# Minibinder replacements against phage antitermination protein Q

The target is phage antitermination protein Q from Moraxellaceae.

Target sequence: MIDILEEWGKWSRHDWGSYSSPLYHLMRAHNPDFRTGDAYAPDITDDEAMRVSAIVCDLARHNKVLAEVLKRRYINNMSLRQISRYYLTPLEYPAQASLSWHDKNKKRVHPQVTARLLEEAEKYVRSRL

Starting binder sequence: PTVVERIPRMSPKEAAELVQSLLDRYNGKDAEKIDVEKVEKMSEEEFRKFRKYAVILALFIAN

Predicted complex (target, then binder):
């Protein structure tokens, strides 16, 4: 069974290091945490991956947060807890930027909220394939 | 249509100009310049990869 979203993530990370491209340097500058070097070729075509990408852009126009959660999960390989801590919590509670991470009064977005957002994003994309 | 939807149909010149516009937006006046002639001279396989990477870049920058 092929999971098209997992394969889309692989496609995004695949083959950057074996081909010296000006775009690779741009991508690293923009996203220092972007990891490449998957040994596994994706099991989808460029056309299929570009269709997923177009749907994700459409999702971003509908609900940017859903698109961002999806990209972090599948392209950046972030866990639900990482997405909650590093993306959703600062987004929801920007006034807390000055608080120490260890402050007991710091509010957080629970990973279960992240899971619901991810499920919604996945449903949006899979239903339009 | 979104940028991502347009990229698969772009000529080498159009794709190079798109990438240049993304660089300019992110890096301003210090942006690296894309050599359009190099992109126009790419083999079909090289250009296919160029478009792939442009789509991926647009996913992170344009959104």
């Amino acid at each position: 069974m092929i999971d098209i979203l997992e394969e889309w993530g692989k496609w995004s990370r695949h083959d950057w290091g074996s081909y010296s491209s000006p775009l690779y340097h741009l991508m690293r500058a923009h996203n220092p945490d972007f990891r490449t070097g998957d040994a596994y070729a994706p099991d989808i075509t460029d056309d299929e991956a570009m269709r997923v990408s177009a749907i994700v852009c459409d999702l971003a126009r509908h609900n940017k947060v859903l698109a961002e959660v999806l990209k972090r999960r599948y392209i950046n390989n972030m866990s639900l807890r990482q997405i909650s801590r590093y993306y959703l919590t600062p987004l929801e509670y920007p006034a807390q930027a000055s608080l120490s991470w260890h402050d007991k009064n710091k509010k957080r977005v629970h990973p279960q909220v992240t899971a619901r957002l991810l499920e919604e994003a996945e449903k949006y994309v899979r239903s339009r394939l | 249509p979104t940028v991502v939807e347009r990229i698969p149909r772009m000529s080498p010149k159009e794709a190079a100009e798109l990438v240049q516009s993304l660089l300019d937006r992110y890096n301003g006046k210090d942006a690296e310049k894309i050599d359009v002639e190099k992109v126009e001279k790419m083999s079909e396989e090289e250009f296919r990869k160029f478009r792939k990477y442009a789509v991926i870049l647009a996913l992170f920058i344009a959104n």

All structures and outcomes here are computed predictions, and none comes from an assay.

## 1. T2Q, V4L, P8V, L57H

For T2Q, V4L, P8V and L57H together, the predicted binding call is greatly weakened relative to the parent, meaning the best design so far. In the parent, binder Val4 rests against target Ser53, Ala54 and Cys57, Pro8 against target Met50, and Leu57 against target Leu26 and Met27. Binder Thr2 only grazes the surface.

The mutant cannot be placed reliably. A polar histidine facing two hydrophobic side chains is a plausible cause, but none of the replacements is tested alone. The starting design remains the parent.

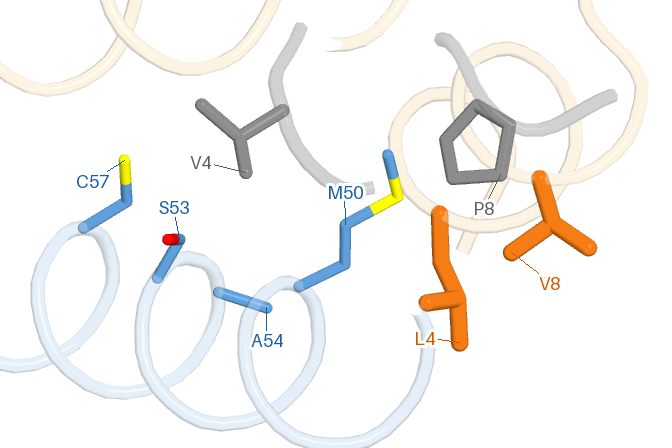
V4L and P8V near target Met50, Ser53, Ala54 and Cys57, with the mutant laid onto the parent's pose, old side chains in gray, new ones in orange and target residues in blue. Here and below, any dashes link polar atoms that lie close in one sampled model; only those that persist from model to model count as bonds in the text.

## 2. E44P

The E44P mutant's predicted binding parallels the parent's. Neither glutamate nor proline at this position in binder helix 4 makes a lasting contact, although binder Leu23 now meets target Pro22. Proline often disrupts helices and may be tolerated here because it lies near the start of one. It is not kept.

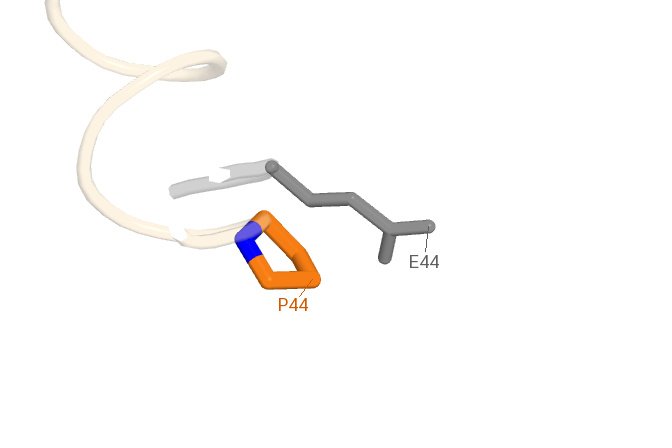
E44P, with no target residue close enough to be drawn.

## 3. V4A

The modelled complex bearing V4A is likely no tighter or looser than the parent's. Val4, in binder helix 1, covers target Ser53, Ala54 and Cys57, whereas the shorter alanine reaches only Ala54. The extra packing therefore seems to contribute little. The parent retains valine.

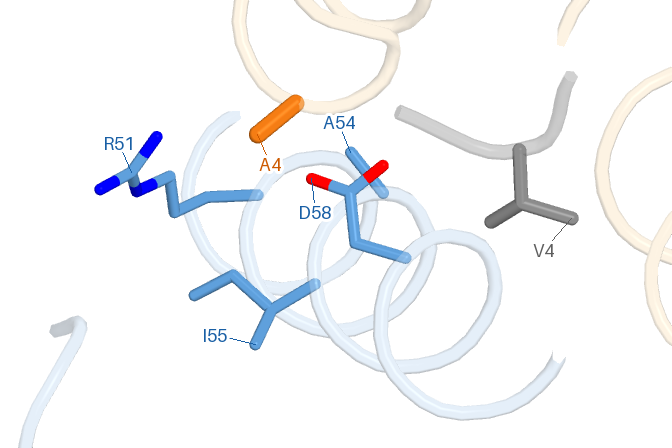
V4A near target Arg51, Ala54, Ile55 and Asp58, with the parent laid onto the new pose.

## 4. L18A

The prediction suggests that L18A does not affect recognition of the target. Position 18, in binder helix 2, has no persistent target partner before or after. Elsewhere, binder Tyr53 gains target Tyr19, while binder Val4, Val19 and Val55 lose target Ala54, Leu23 and Trp11, respectively. These shifts are apparently minor or offset one another, and the replacement is dropped.

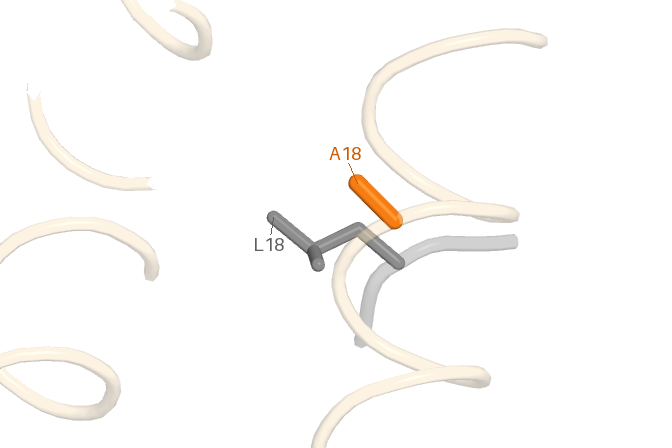
L18A, with no target residue within drawing distance.

## 5. F50I

Bottom line on F50I: poorer predicted binding. Phe50, in binder helix 4, lies against target Leu23, and isoleucine holds no contact, probably because it lacks the ring's reach. Target Asp15 gains a salt bridge with binder Arg48, but also comes close to the like charge of binder Glu45. Phe50 stays.

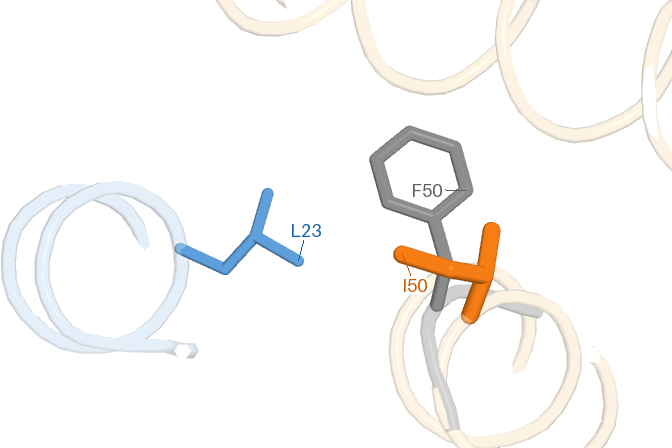
F50I beside target Leu23.

## 6. T2S, Y26D, M42F

For T2S, Y26D and M42F, the predicted binding call is improved relative to the parent. Binder Ser2 skims target Cys57 and Arg61, as threonine does. In binder helix 2, Tyr26 leans on target His30, while the aspartate replacing it just brushes target Leu26. At binder loop position 42, both methionine and phenylalanine lightly touch target Tyr19.

Much of the change lies elsewhere. Binder Ile34 and Phe50 settle against target Tyr19, with Phe50 leaving target Leu23, and binder Lys49 adds packing against target Asp15. Binder Val19 and Leu23 lose target Leu23 and Leu26, respectively. Enclosing the Tyr19 ring may explain the gain, though no single replacement can be credited. This mutant becomes the parent.

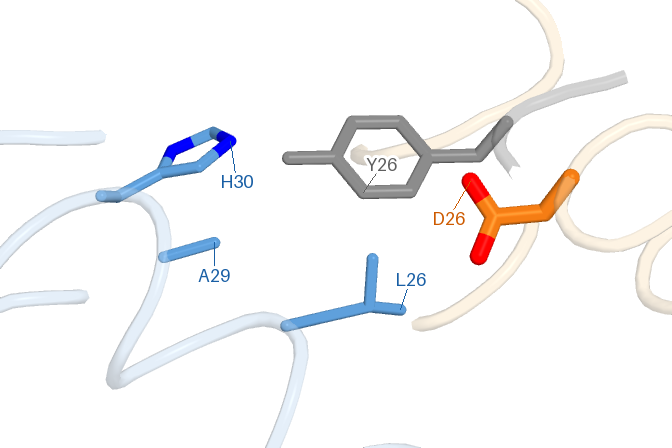
Y26D near target Leu26, Ala29 and His30.

## 7. F60L

In predicted binding, the F60L mutant matches the parent. Phe60, in binder helix 4, spans target Met27, His30, Ile75 and Asn76. Leucine contacts target Leu26 and Met27, and the neighbouring binder Leu59 takes up target Ile75. A smaller hydrophobic side chain thus seems sufficient, but with no gain the parent keeps Phe60.

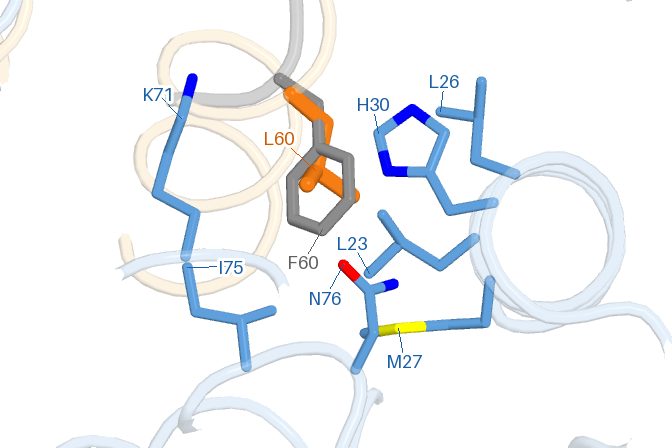
F60L among target Leu26, Met27, His30, Ile75 and Asn76.

## 8. F42I

With F42I, the modelled complex is likely looser than the parent's. The faint contact between this binder loop position and target Tyr19 disappears, and binder Ile34 also leaves Tyr19. Binder Lys49 and Ile56 lose packing against target Asp15 and Leu23, respectively.

Binder Phe50 returns to target Leu23 and binder Asp26 gains a hydrogen bond to target His30, without making up the difference. The Phe42 ring may act indirectly, supporting the binder residues around target Tyr19. It is retained.

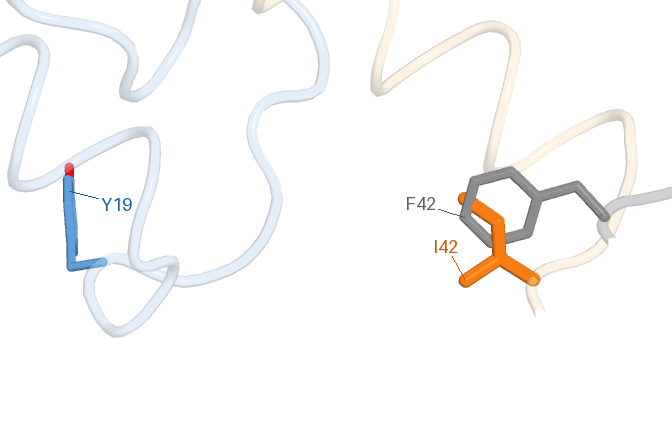
F42I beside target Tyr19.

## 9. R48M, K52F, L59V

Modelling suggests that R48M, K52F and L59V together severely hinder recognition of the target. All lie in binder helix 4. Methionine cannot form the salt bridge that Arg48 makes with target Asp46. Phe52 lies against target Trp11, Trp16, Asp46 and Met50, but has no donor to replace lysine's hydrogen bonds to the backbone of target Trp11 and His14.

Binder Val59 keeps the contact with target Ser53 and the backbone hydrogen bond to target Lys71, but loses target Val56. The salt bridge between binder Lys49 and target Asp15 also breaks. Added hydrophobic packing seems a poor substitute for these polar links, although the effects cannot be separated. The parent stands.

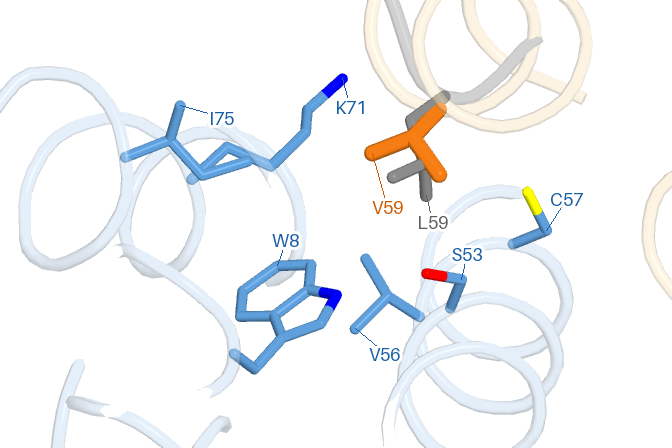
L59V among target Trp8, Ser53, Val56, Lys71 and Ile75.

## 10. L23E, F50W, L59N

The verdict on L23E, F50W and L59N: poorer computed binding. In binder helix 2, Leu23 only grazes target Pro22, whereas Glu23 meets target Leu26 and hydrogen-bonds to target His30. Binder position 50 switches from target Tyr19 to Leu23. Binder Asn59 trades leucine's packing against target Ser53 and Val56 for a hydrogen bond to the Ser53 backbone.

Binder Ile34 also leaves target Tyr19, and binder Lys52 loses its bond to target His14. The new hydrogen bonds may not repay the lost packing, but the cause is not isolated. None of the replacements is kept.

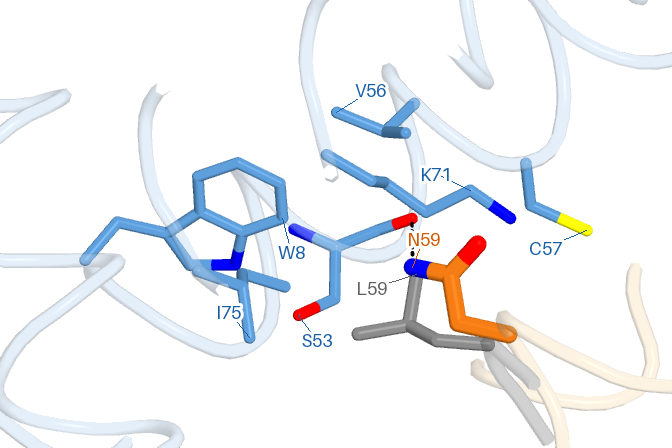
L59N among target Ser53, Val56, Cys57, Lys71 and Ile75.

## 11. K49A, K52M, I56L, L57W

For K49A, K52M, I56L and L57W, the predicted binding call is sharply weakened relative to the parent. In the parent's helix 4, Lys49 pairs with target Asp15, Lys52 bonds to the target backbone, and Ile56 and Leu57 both meet target Leu23.

No dependable pose emerges for the mutant. It lacks both lysine amino groups and reshapes the hydrophobic face, and either change could be responsible. The parent is unchanged.

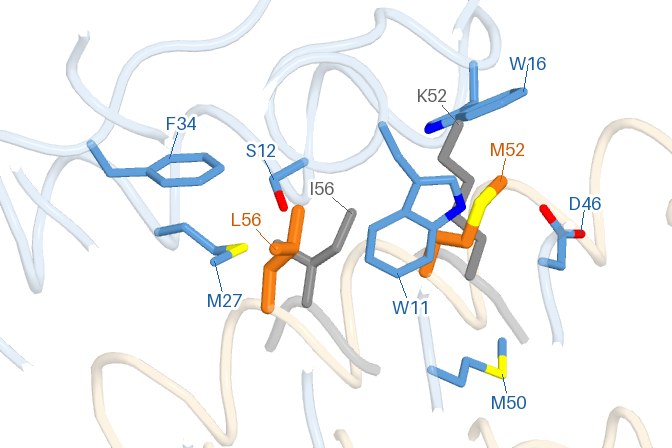
I56L and K52M near target Trp11, Ser12, Trp16, Met27, Asp46 and Met50.

## 12. Y53L

The Y53L mutant outperforms the parent in predicted binding. At this position in binder helix 4, tyrosine and leucine both contact target Tyr19 and Leu23. The gains are nearby: binder Glu32 settles against target Tyr19, the backbone of binder Asp35 hydrogen-bonds to that same residue, and binder Lys49 reaches target Gly17.

The smaller leucine may preserve the hydrophobic contact while letting the binder loop close around the target's tyrosine. Y53L is carried forward.

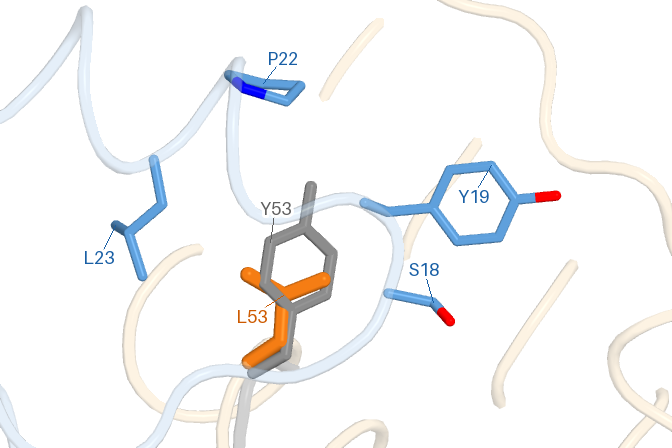
Y53L near target Ser18, Tyr19, Pro22 and Leu23.

## 13. P8A

The complex bearing P8A is expected to be about as tight as the parent's. In binder helix 1, proline and alanine both make only glancing contact with target Met50, which binder Val4 now also touches. Position 8 appears peripheral, and the parent keeps proline.

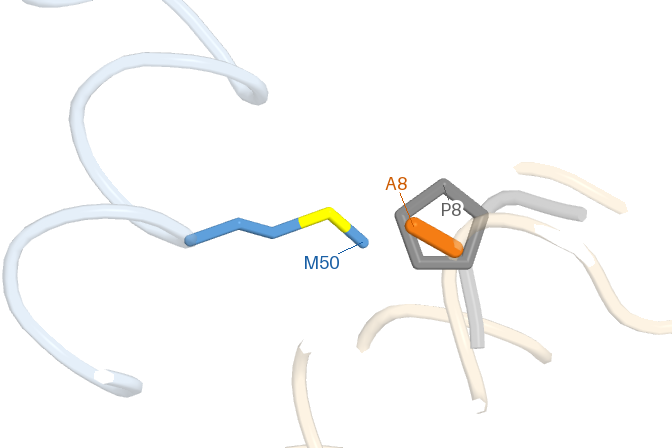
P8A beside target Met50.

## 14. K13R, D24T, D26E, F60L

The prediction suggests that K13R, D24T, D26E and F60L together enhance recognition of the target. Positions 13 and 24 in binder helix 2 have no stable target contact in either design. Binder Glu26, one methylene longer than aspartate, turns a light touch on target Leu26 into steady packing.

Binder Leu60 retains phenylalanine's contacts with target Leu26, Met27, His30 and Ile75 but loses Asn76, and binder Leu59 gains target Ile75. Since F60L alone is neutral in an earlier parent, D26E is a plausible contributor, though it is not tested separately. All four replacements are carried forward.

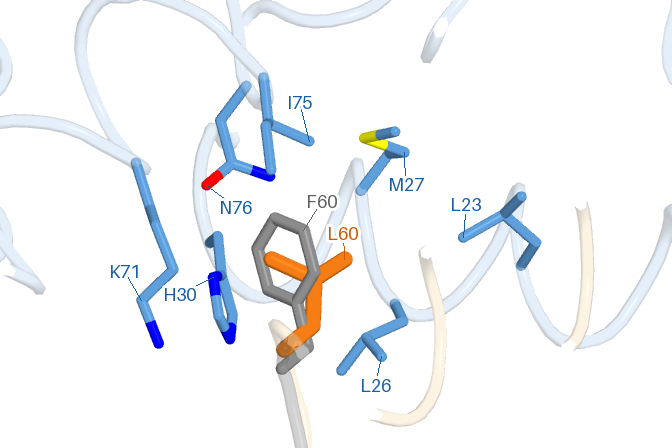
F60L with target Leu23, Leu26, Met27, His30, Ile75 and Asn76.

## 15. E5I, I34K, K38R, I56M

Bottom line on E5I, I34K, K38R and I56M: far poorer predicted binding. In the parent, binder Glu5 meets target Ala54, loop residue Ile34 rests on target Tyr19, and Lys38 in helix 3 skims target Ser18 and Tyr19. Binder Ile56 fits against target Trp11, Ser12 and Leu23.

The mutant's placement is too uncertain to show new contacts. A charge in place of Ile34 or a longer, flexible chain in place of Ile56 could disturb the packing, but this is conjecture. The parent stays.

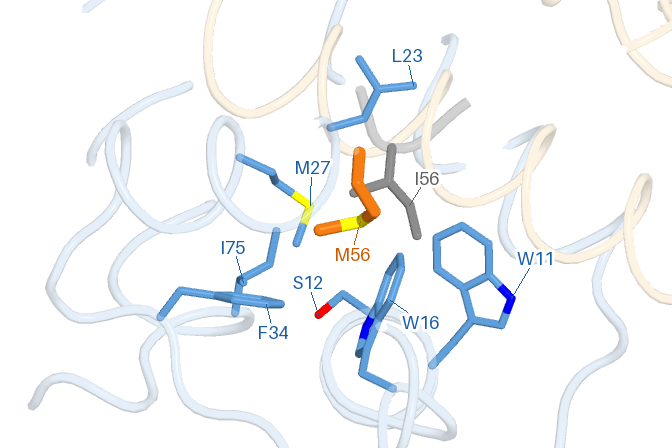
I56M among target Trp11, Ser12, Trp16, Leu23 and Met27.

## 16. I34M, D35E, K52Y, L59E

For I34M, D35E, K52Y and L59E, the predicted binding call is much weakened relative to the parent. In the parent, binder Ile34 and Asp35 hold target Tyr19, Lys52 bonds to the backbone of target Trp11 and His14, and Leu59 lies against target Ser53 and Ile75.

The mutant yields no trustworthy pose. Tyrosine is unlikely to reproduce lysine's bonding geometry, and glutamate brings a charge to a largely nonpolar site, but neither can be singled out. The replacements are discarded.

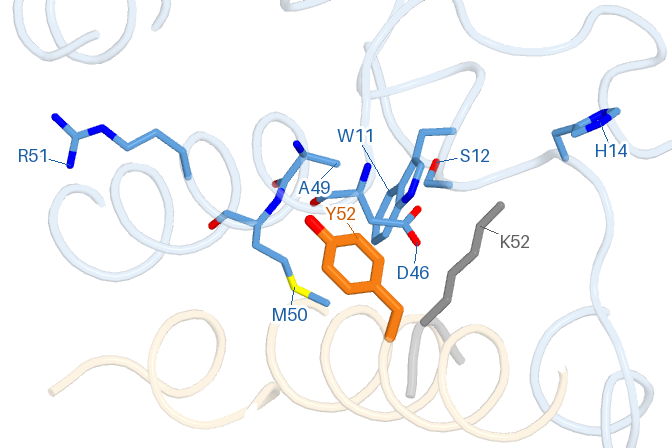
K52Y near target Trp11, Ser12, His14, Asp46 and Met50, with the mutant laid onto the parent's pose.

## Final design and what the target favors

The best design is mutant 14, which differs from the start by T2S, K13R, D24T, Y26E, M42F, Y53L and F60L. Its predicted binding is far better than the starting design's, and its interface is modelled with confidence.

Final binder sequence: PSVVERIPRMSPREAAELVQSLLTRENGKDAEKIDVEKVEKFSEEEFRKFRKLAVILALLIAN

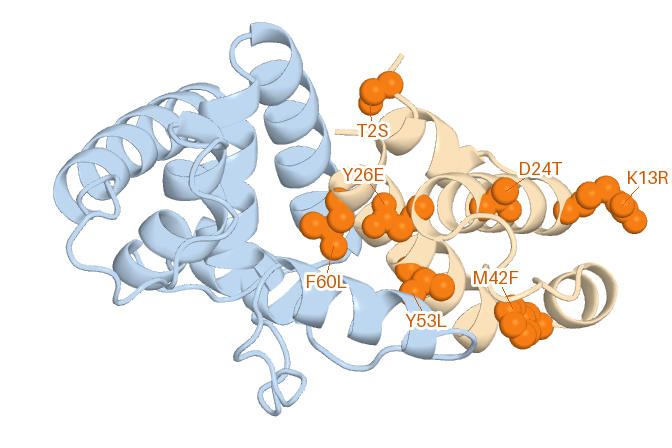
The whole final complex, with the target in pale blue, the binder in pale orange and side chains that differ from the start as orange spheres.

The predictions favor an interface carried by binder helix 4, with basic residues followed by hydrophobic ones. Binder Arg48 and Lys49 pair with target Asp46 and Asp15, and binder Lys52 bonds to the backbone of target Trp11 and His14. Binder Leu53, Val55, Ile56, Leu57, Leu59 and Leu60 then cover a surface that includes target Trp11, Leu23, Met27 and Ile75. Leucine is preferred to tyrosine at binder position 53, while either leucine or phenylalanine serves at 60.

They also favor enclosing target Tyr19 with binder Glu32, Ile34, Phe50 and the Asp35 backbone, probably with support from Phe42. Binder positions 4, 8 and 18 each tolerate alanine. The predictions argue against isoleucine at binder positions 42 and 50. Less certainly, because the evidence comes from combined replacements, they argue against removing the basic side chains of helix 4, reshaping Ile56, or putting polar residues at 57 and 59.